Researcher: The target is a Mu-like prophage FluMu N-terminal domain-containing protein from Azospirillum: MAKLRLLATVKVAKETTLRPGAVIEVKDPEDEQAASLVARGFARWVKPGDEAEGEALPLDRIIAAIGKLDPANAKHFKGGKPELKALGDVLGADITADQRDQAWAALQG

The starting binder is a nanobody: QLQLVESGGGLVQAGGSMRLSCAASRNVRNLWMGWHRQAPGKQRELVAKILGHVPDYADSVKGRFTISRDNTKNTVYLQMNSLKVEDTAVYYCAAYRVSLPPYYWGQGTQVTVSS

Backbone model:
């Protein structure tokens, strides 16, 4: 089973749009849709051992995105931490909990 | 209970500069701090906010205003440069907690920019 990481915002179904950094599974590595995405530079194959590497976003971009959130909005913060979905909406890319936690810790000093 | 006291407002000519200060009655190191303003007949709007050392600005003030904080003095500042008549408003200092509704507001300081 092969995996693709998106490098662009891609509409994959009528009501499903994925962002840079999203990983999707592809059962058939010769799938025409997957090959098209790769050929157009909208995705890349994820090698074994590289699945956990997220899109390389500078920590400073993530810190700045936290600064744009609304502290009174419950959709932006849960349990006193920034929500991944809200950060993704500001960044235009999915990030991992580890990336969020590193940025949040840097702001807590 | 947290109290916020603004100072530094007044009358200034267009193109001029002014610095607002907001003194907090207790430690605000972990709080978002910010400035809002309300012009006559308009809704109160966010001008600038800061968490840690990360500022965020309304588009209308970017490049002209700078928010900063001195946590040893529990004080937040708003440096306003290149002031315009449309910056005329009552400026309010605010502090807020994440995911909780308690906003703390100062009483406001008037800034009047004359042409």
């Amino acid at each position: 089973m092969a995996k693709l990481r998106l490098l662009a915002t891609v509409k994959v179904a009528k009501e499903t749009t994925l962002r840079p950094g999203a990983v999707i599974e592809v059962k058939d590595p010769e799938d025409e849709q997957a090959a098209s995405l790769v050929a157009r530079g909208f995705a890349r194959w994820v090698k074994p051992g590289d699945e956990a590497e997220g899109e390389a976003l500078p920590l400073d971009r993530i810190i700045a995105a936290i600064g744009k959130l609304d502290p009174a909005n419950a959709k932006h913060f849960k349990g006193g931490k920034p929500e991944l979905k809200a950060l993704g909406d500001v960044l235009g890319a999915d990030i991992t909990a580890d990336q969020r936690d590193q940025a949040w810790a840097a702001l807590q000093g | 209970q947290l109290q916020l006291v603004e100072s530094g407002g007044g009358l200034v000519q267009a193109g001029g500069s002014m610095r607002l200060s907001c003194a907090a009655s207790r430690n605000v190191r972990n709080l978002w701090m910010g400035w809002h303003r309300q012009a006559p007949g308009k809704q109160r709007e966010l001008v600038a906010k800061i968490l840690g050392h990360v500022p965020d600005y309304a588009d209308s003030v970017k490049g002209r205003f700078t928010i900063s904080r001195d946590n040893t003095k529990n004080t937040v500042y708003l440096q306003m440069n290149s002031l315009k008549v449309e910056d005329t408003a009552v400026y309010y200092c605010a502090a807020y907690r994440v995911s909780l509704p308690p906003y703390y507001w100062g009483q406001g300081t008037q800034v009047t920019v004359s042409s």

Where do they meet?

Modeller: Mainly along target residues I63 to A72, at F77 and G80, and at the target's C-terminal end. The binder's W32 lies against target G67, P71 and F77. Binder K49 hydrogen-bonds to the G67 backbone, and binder D56 forms a salt bridge with target K68. Numbering is sequential along each chain, not by an antibody scheme. All structures and binding outcomes here are computed, not measured.

Researcher: What do W32→F in CDR1 and G52→S in CDR2 do?

Modeller: Predicted binding is improved, and this becomes the working design. The smaller ring of F32 still covers target G67, P71 and F77, a surface suited to a flat, nonpolar side chain. S52 grazes target L107, and binder K49 now rests against target P71. Neither mutation can be credited alone.

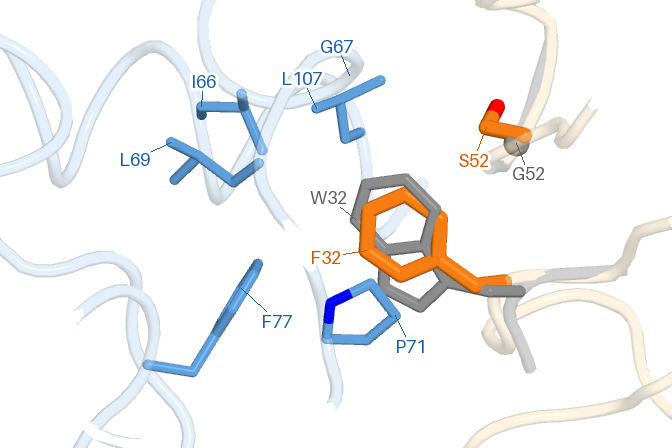
W32→F and G52→S near target G67, P71, F77 and L107, with old side chains gray, new ones orange and target residues blue. Each close-up shows one of several predicted models, with close polar atoms joined by dashes; the text counts only contacts that most of the models share.

Researcher: How about F32→M, V54→Y and V98→T?

Modeller: They are expected to hurt badly. The binder loses its ring against target P71 and F77, gains bulk near target I63 and A64, and puts a hydroxyl where valine meets target F77 and G80. No reliable pose emerges, so these are only possible causes.

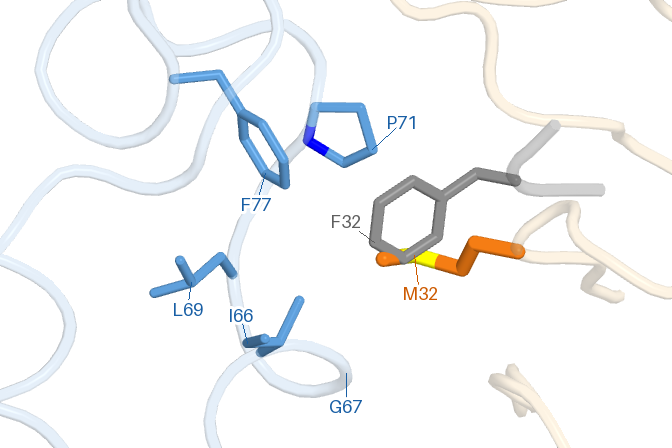
F32→M beside target G67, P71 and F77.

Researcher: And F32→N with V98→Y and Y103→L in CDR3?

Modeller: The modelled interaction gets far weaker, and the binder cannot be placed with confidence. Polar asparagine is probably a poor substitute for the F32 ring, but the contacts of V98 with target F77 and of Y103 with target A72 are also at stake.

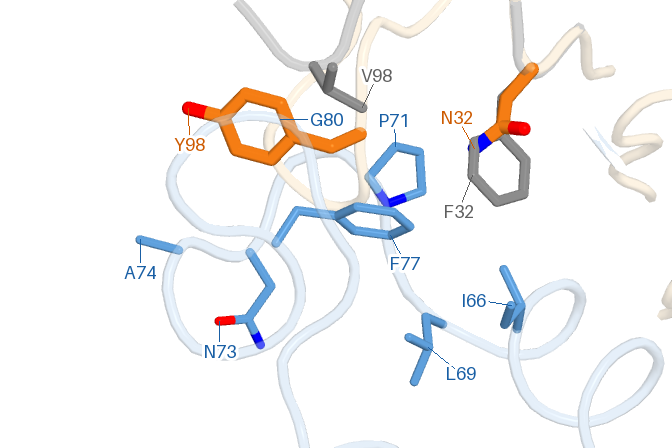
V98→Y and F32→N, overlaid on the earlier pose, near target P71, F77 and G80.

Researcher: What comes of R29→Y, M33→V and H53→Y?

Modeller: This variant is predicted to bind more tightly and becomes the working design. Y29 rests on target G109, where arginine has no lasting contact. Y53 settles against target I63 and L107, which histidine only brushes, and its larger ring plausibly suits those aliphatic side chains. Binder S52 and V54 also close onto L107, and binder N30 hydrogen-bonds to the G109 backbone. Position 33 stays out of contact.

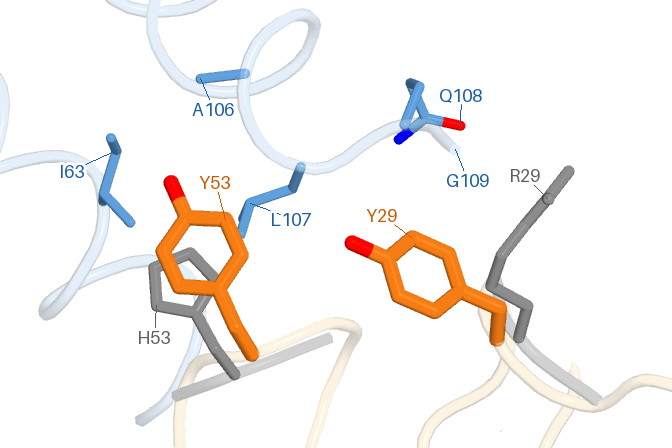
H53→Y and R29→Y beside target I63, L107 and G109.

Researcher: What about Y29→R, S52→A and S99→K?

Modeller: Predicted binding is sharply reduced. S99 hydrogen-bonds to the backbone of target P71 and F77, whereas lysine merely skims target G80. The binder also loses its hold on target G109, some packing on L107 and the salt bridge to K68. New contacts with target G67 and W104 apparently do not compensate.

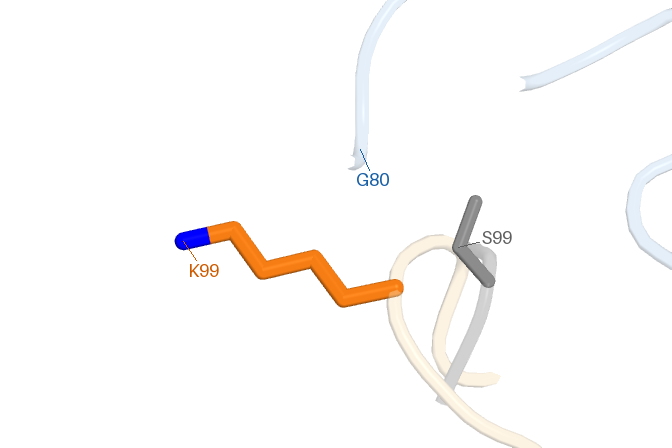
S99→K near target G80, with the old binder overlaid on the new pose.

Researcher: How does a round of F32→Y, Y53→W and S99→I fare?

Modeller: It is predicted to destabilize the complex greatly. Y32 gains a hydrogen bond to the backbone of target I66, and W53 keeps the tyrosine's partners. But the pose shifts, I99 lacks the serine's hydrogen bonds, and CDR1 lets go of target G109. A new hydrogen bond need not mean a better interface.

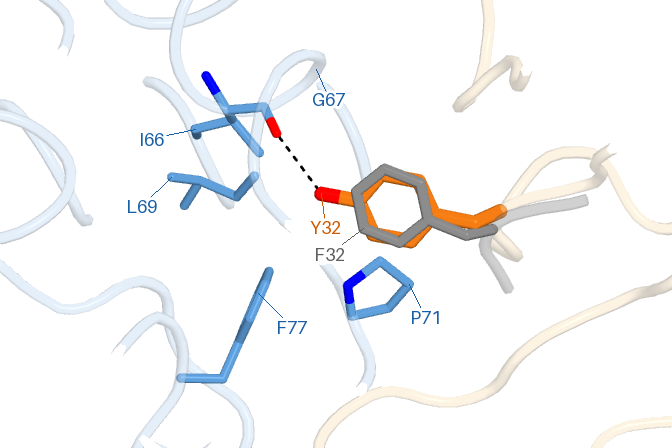
F32→Y beside target I66, P71 and F77.

Researcher: What happens with S99→K and Y103→W?

Modeller: The pair is expected to hurt. K99 makes no lasting contact, and the ring at 103 moves from target A72 to P71. Binder Y96 gains a hydrogen bond to the P71 backbone, but binder N30 loses its bond to target G109.

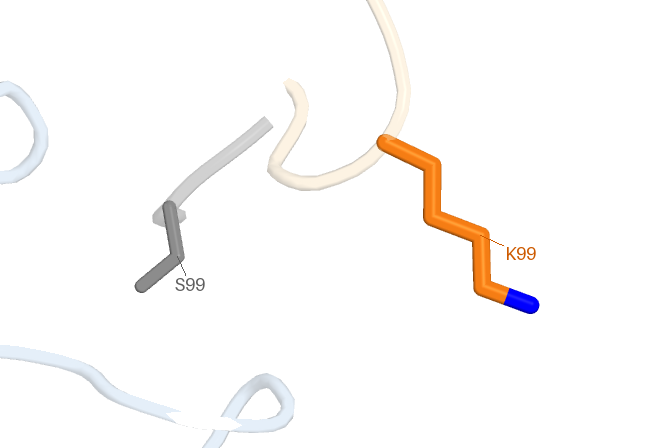
S99→K, with the old binder overlaid on the new pose.

Researcher: And S52→G, S99→M and Y103→W?

Modeller: That design is predicted to bind much more weakly. M99 preserves the backbone bond to target P71 and lies against target F77 and K78, so the trouble may lie elsewhere. W103 is disengaged, CDR2 loosens on target L107 and W104, and the bond to target G109 disappears.

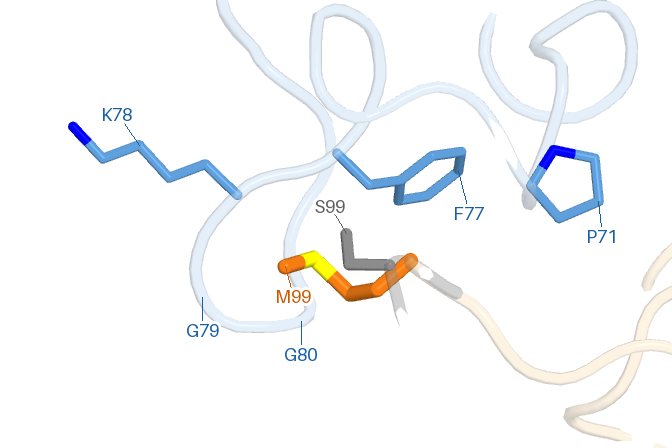
S99→M beside target P71, F77 and K78.

Researcher: Suppose Y29→R accompanies S99→K and Y103→W.

Modeller: Predicted binding is greatly reduced. Neither R29 nor W103 holds the target steadily, and K99 only grazes target G80. The drop exceeds that for the pair alone, suggesting that Y29 against target G109 matters here.

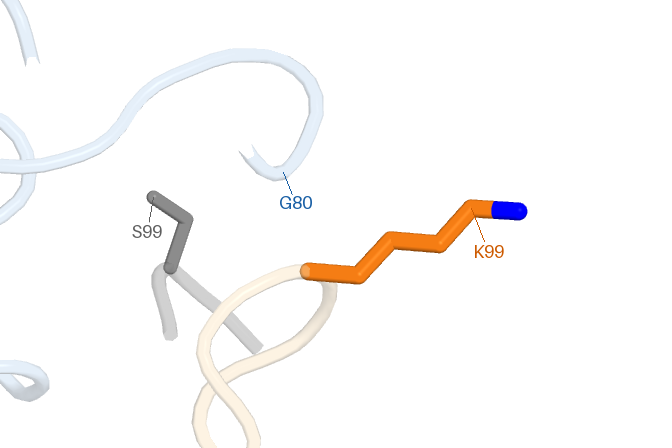
S99→K and target G80, with the old binder superimposed on the new pose.

Researcher: What about Y29→R with S52→R?

Modeller: The modelled interaction gets much weaker. R52 lies on target L107 and hydrogen-bonds to the backbone of L107 and Q108, which looks favorable. Losing the Y29 contact with target G109 may outweigh that, or confining a long, charged side chain may carry its own cost.

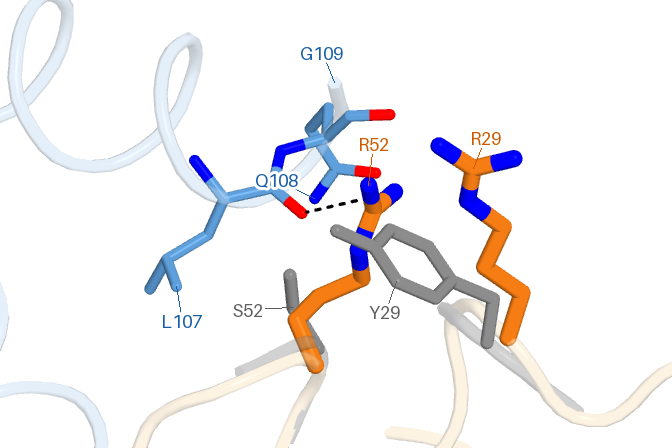
S52→R and Y29→R beside target L107, Q108 and G109.

Researcher: How do K49→G, D56→G and Y103→P turn out?

Modeller: They are expected to hurt severely, leaving no trustworthy pose. The glycines remove the side chains that bond to target G67 and K68. Proline replaces the aromatic ring on target A72 and may also distort CDR3.

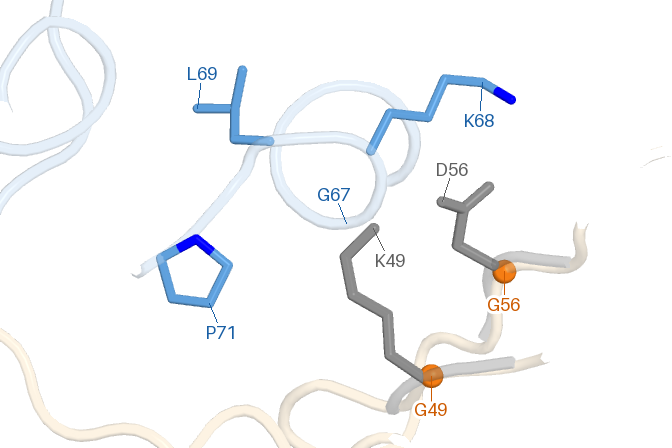
D56→G and K49→G, overlaid on the earlier pose, near target G67 and K68.

Researcher: And N30→G, S52→A and D56→F?

Modeller: These are predicted to destabilize the complex strongly. The new contacts are uncertain, but glycine has no amide to offer target G109, alanine drops the hydroxyl near target L107, and phenylalanine cannot pair with the charge of target K68.

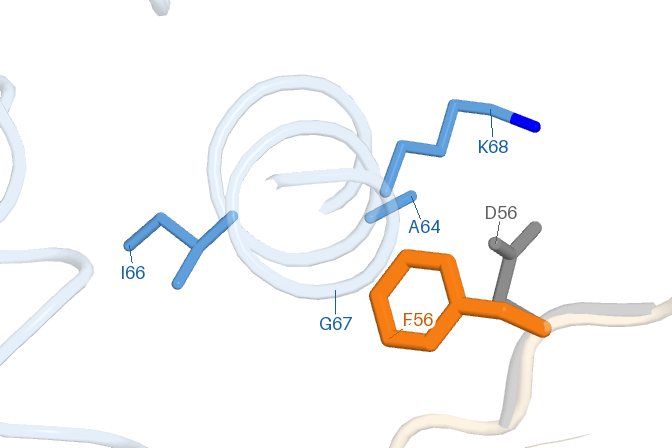
D56→F, overlaid on the earlier pose, near target A64, G67 and K68.

Researcher: What do Y29→R, N30→H and S99→K give?

Modeller: Predicted binding is reduced. H30 finds target Q108, but that seems a poor trade for the CDR1 contacts with target G109 and the serine's bonds to target P71 and F77. The working design stays as it is.

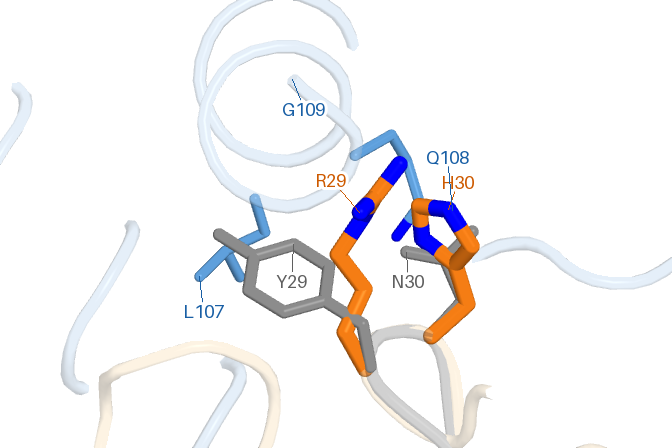
N30→H and Y29→R beside target L107, Q108 and G109.

Researcher: How about S99→K, P102→Q and Y103→W?

Modeller: The modelled interaction gets stronger, and all three enter the working design. W103 stays on target A72, binder V98 reaches target W104, and binder N30 adds target Q108, although the serine's hydrogen bonds and the salt bridge to target K68 are lost. Only P102→Q separates this from the unfavorable round with S99→K and Y103→W. Position 102 has no steady contact either way, so removing proline may let CDR3 settle differently.

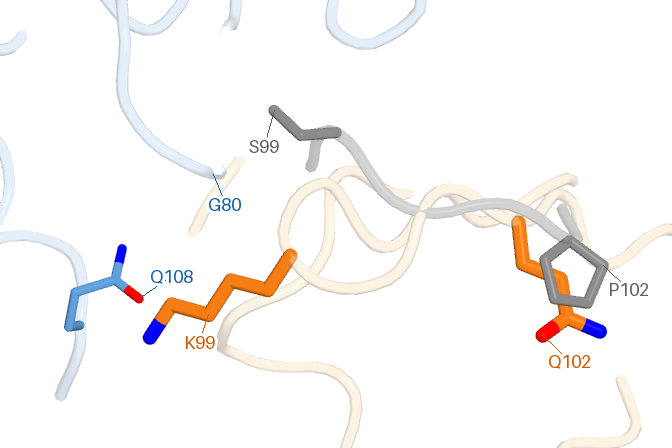
S99→K and P102→Q with target G80 and Q108, the old binder overlaid on the new pose.

Researcher: What follows from L51→D, S52→G and D56→K?

Modeller: The variant is predicted to bind far more weakly, with no dependable pose. Aspartate puts a charge where leucine meets target W104, glycine removes the side chain on target L107, and lysine would face the like charge of target K68. Any of these could contribute.

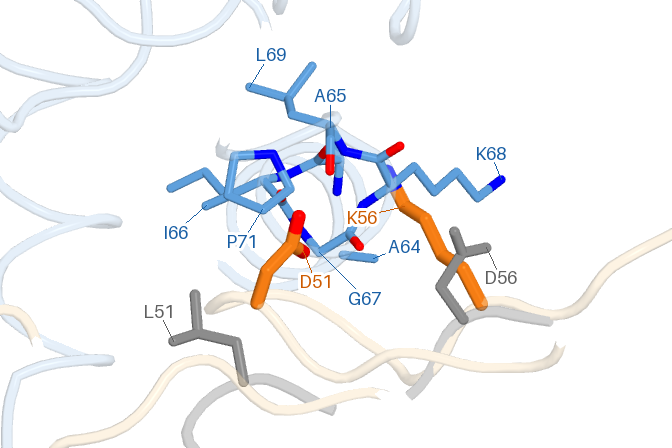
L51→D and D56→K, overlaid on the earlier pose, near target G67, K68 and P71.

Researcher: And L31→Y, R97→S and L100→E?

Modeller: They are expected to help, and are kept. None of these positions touches the target steadily before or after, and binder N30 loses its packing on target Q108, so the contacts do not explain the gain.

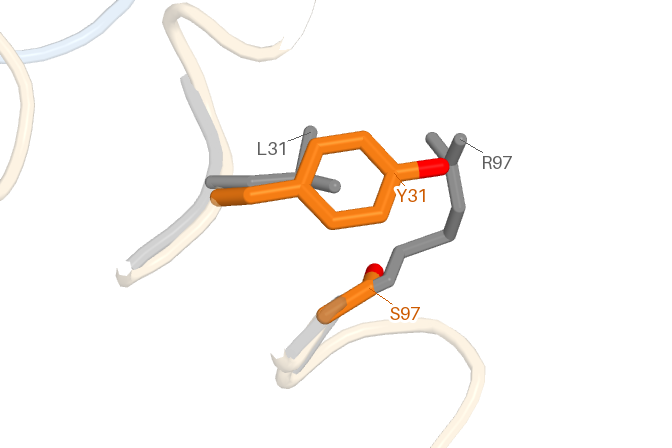
L31→Y and R97→S on the binder.

Researcher: Which design is best overall?

Modeller: The working design from that round, predicted to bind far more tightly than the start: QLQLVESGGGLVQAGGSMRLSCAASRNVYNYFVGWHRQAPGKQRELVAKILSYVPDYADSVKGRFTISRDNTKNTVYLQMNSLKVEDTAVYYCAAYSVKEPQWYWGQGTQVTVSS

It carries R29→Y, L31→Y, W32→F, M33→V, G52→S, H53→Y, R97→S, S99→K, L100→E, P102→Q and Y103→W, and its interface is modelled with confidence.

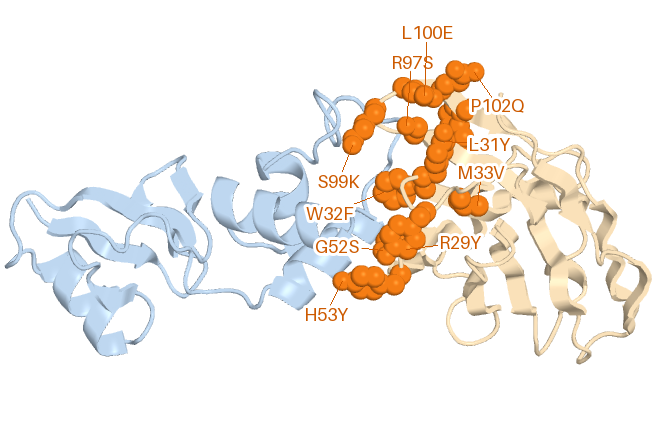
The final complex, with the target pale blue, the binder pale orange and side chains that differ from the start as orange spheres.

Researcher: So what does this target want from a binder?

Modeller: The predictions favor nonpolar cover for target P71 and F77 from binder F32 and V98, with aromatic rings at binder 96 and 103 beside target A72. In CDR2, they favor leucine at 51 against target W104, and small S52, aromatic Y53 and aliphatic V54 around target L107. Binder Y29 covers the target's C-terminal end, while binder N30 and K49 offer hydrogen bonds to exposed target backbone at G109, G67 and L69. Aspartate at 56 remains next to target K68, though the salt bridge itself appears dispensable.

The predictions disfavor combinations that replace F32, return arginine to 29, or strip the side chains of CDR2 or reverse their charge, though most of these mutations are never seen alone. Replacing binder S99 is favorable only in the variant that also exchanges P102 for glutamine, so CDR3 mutations are best judged together.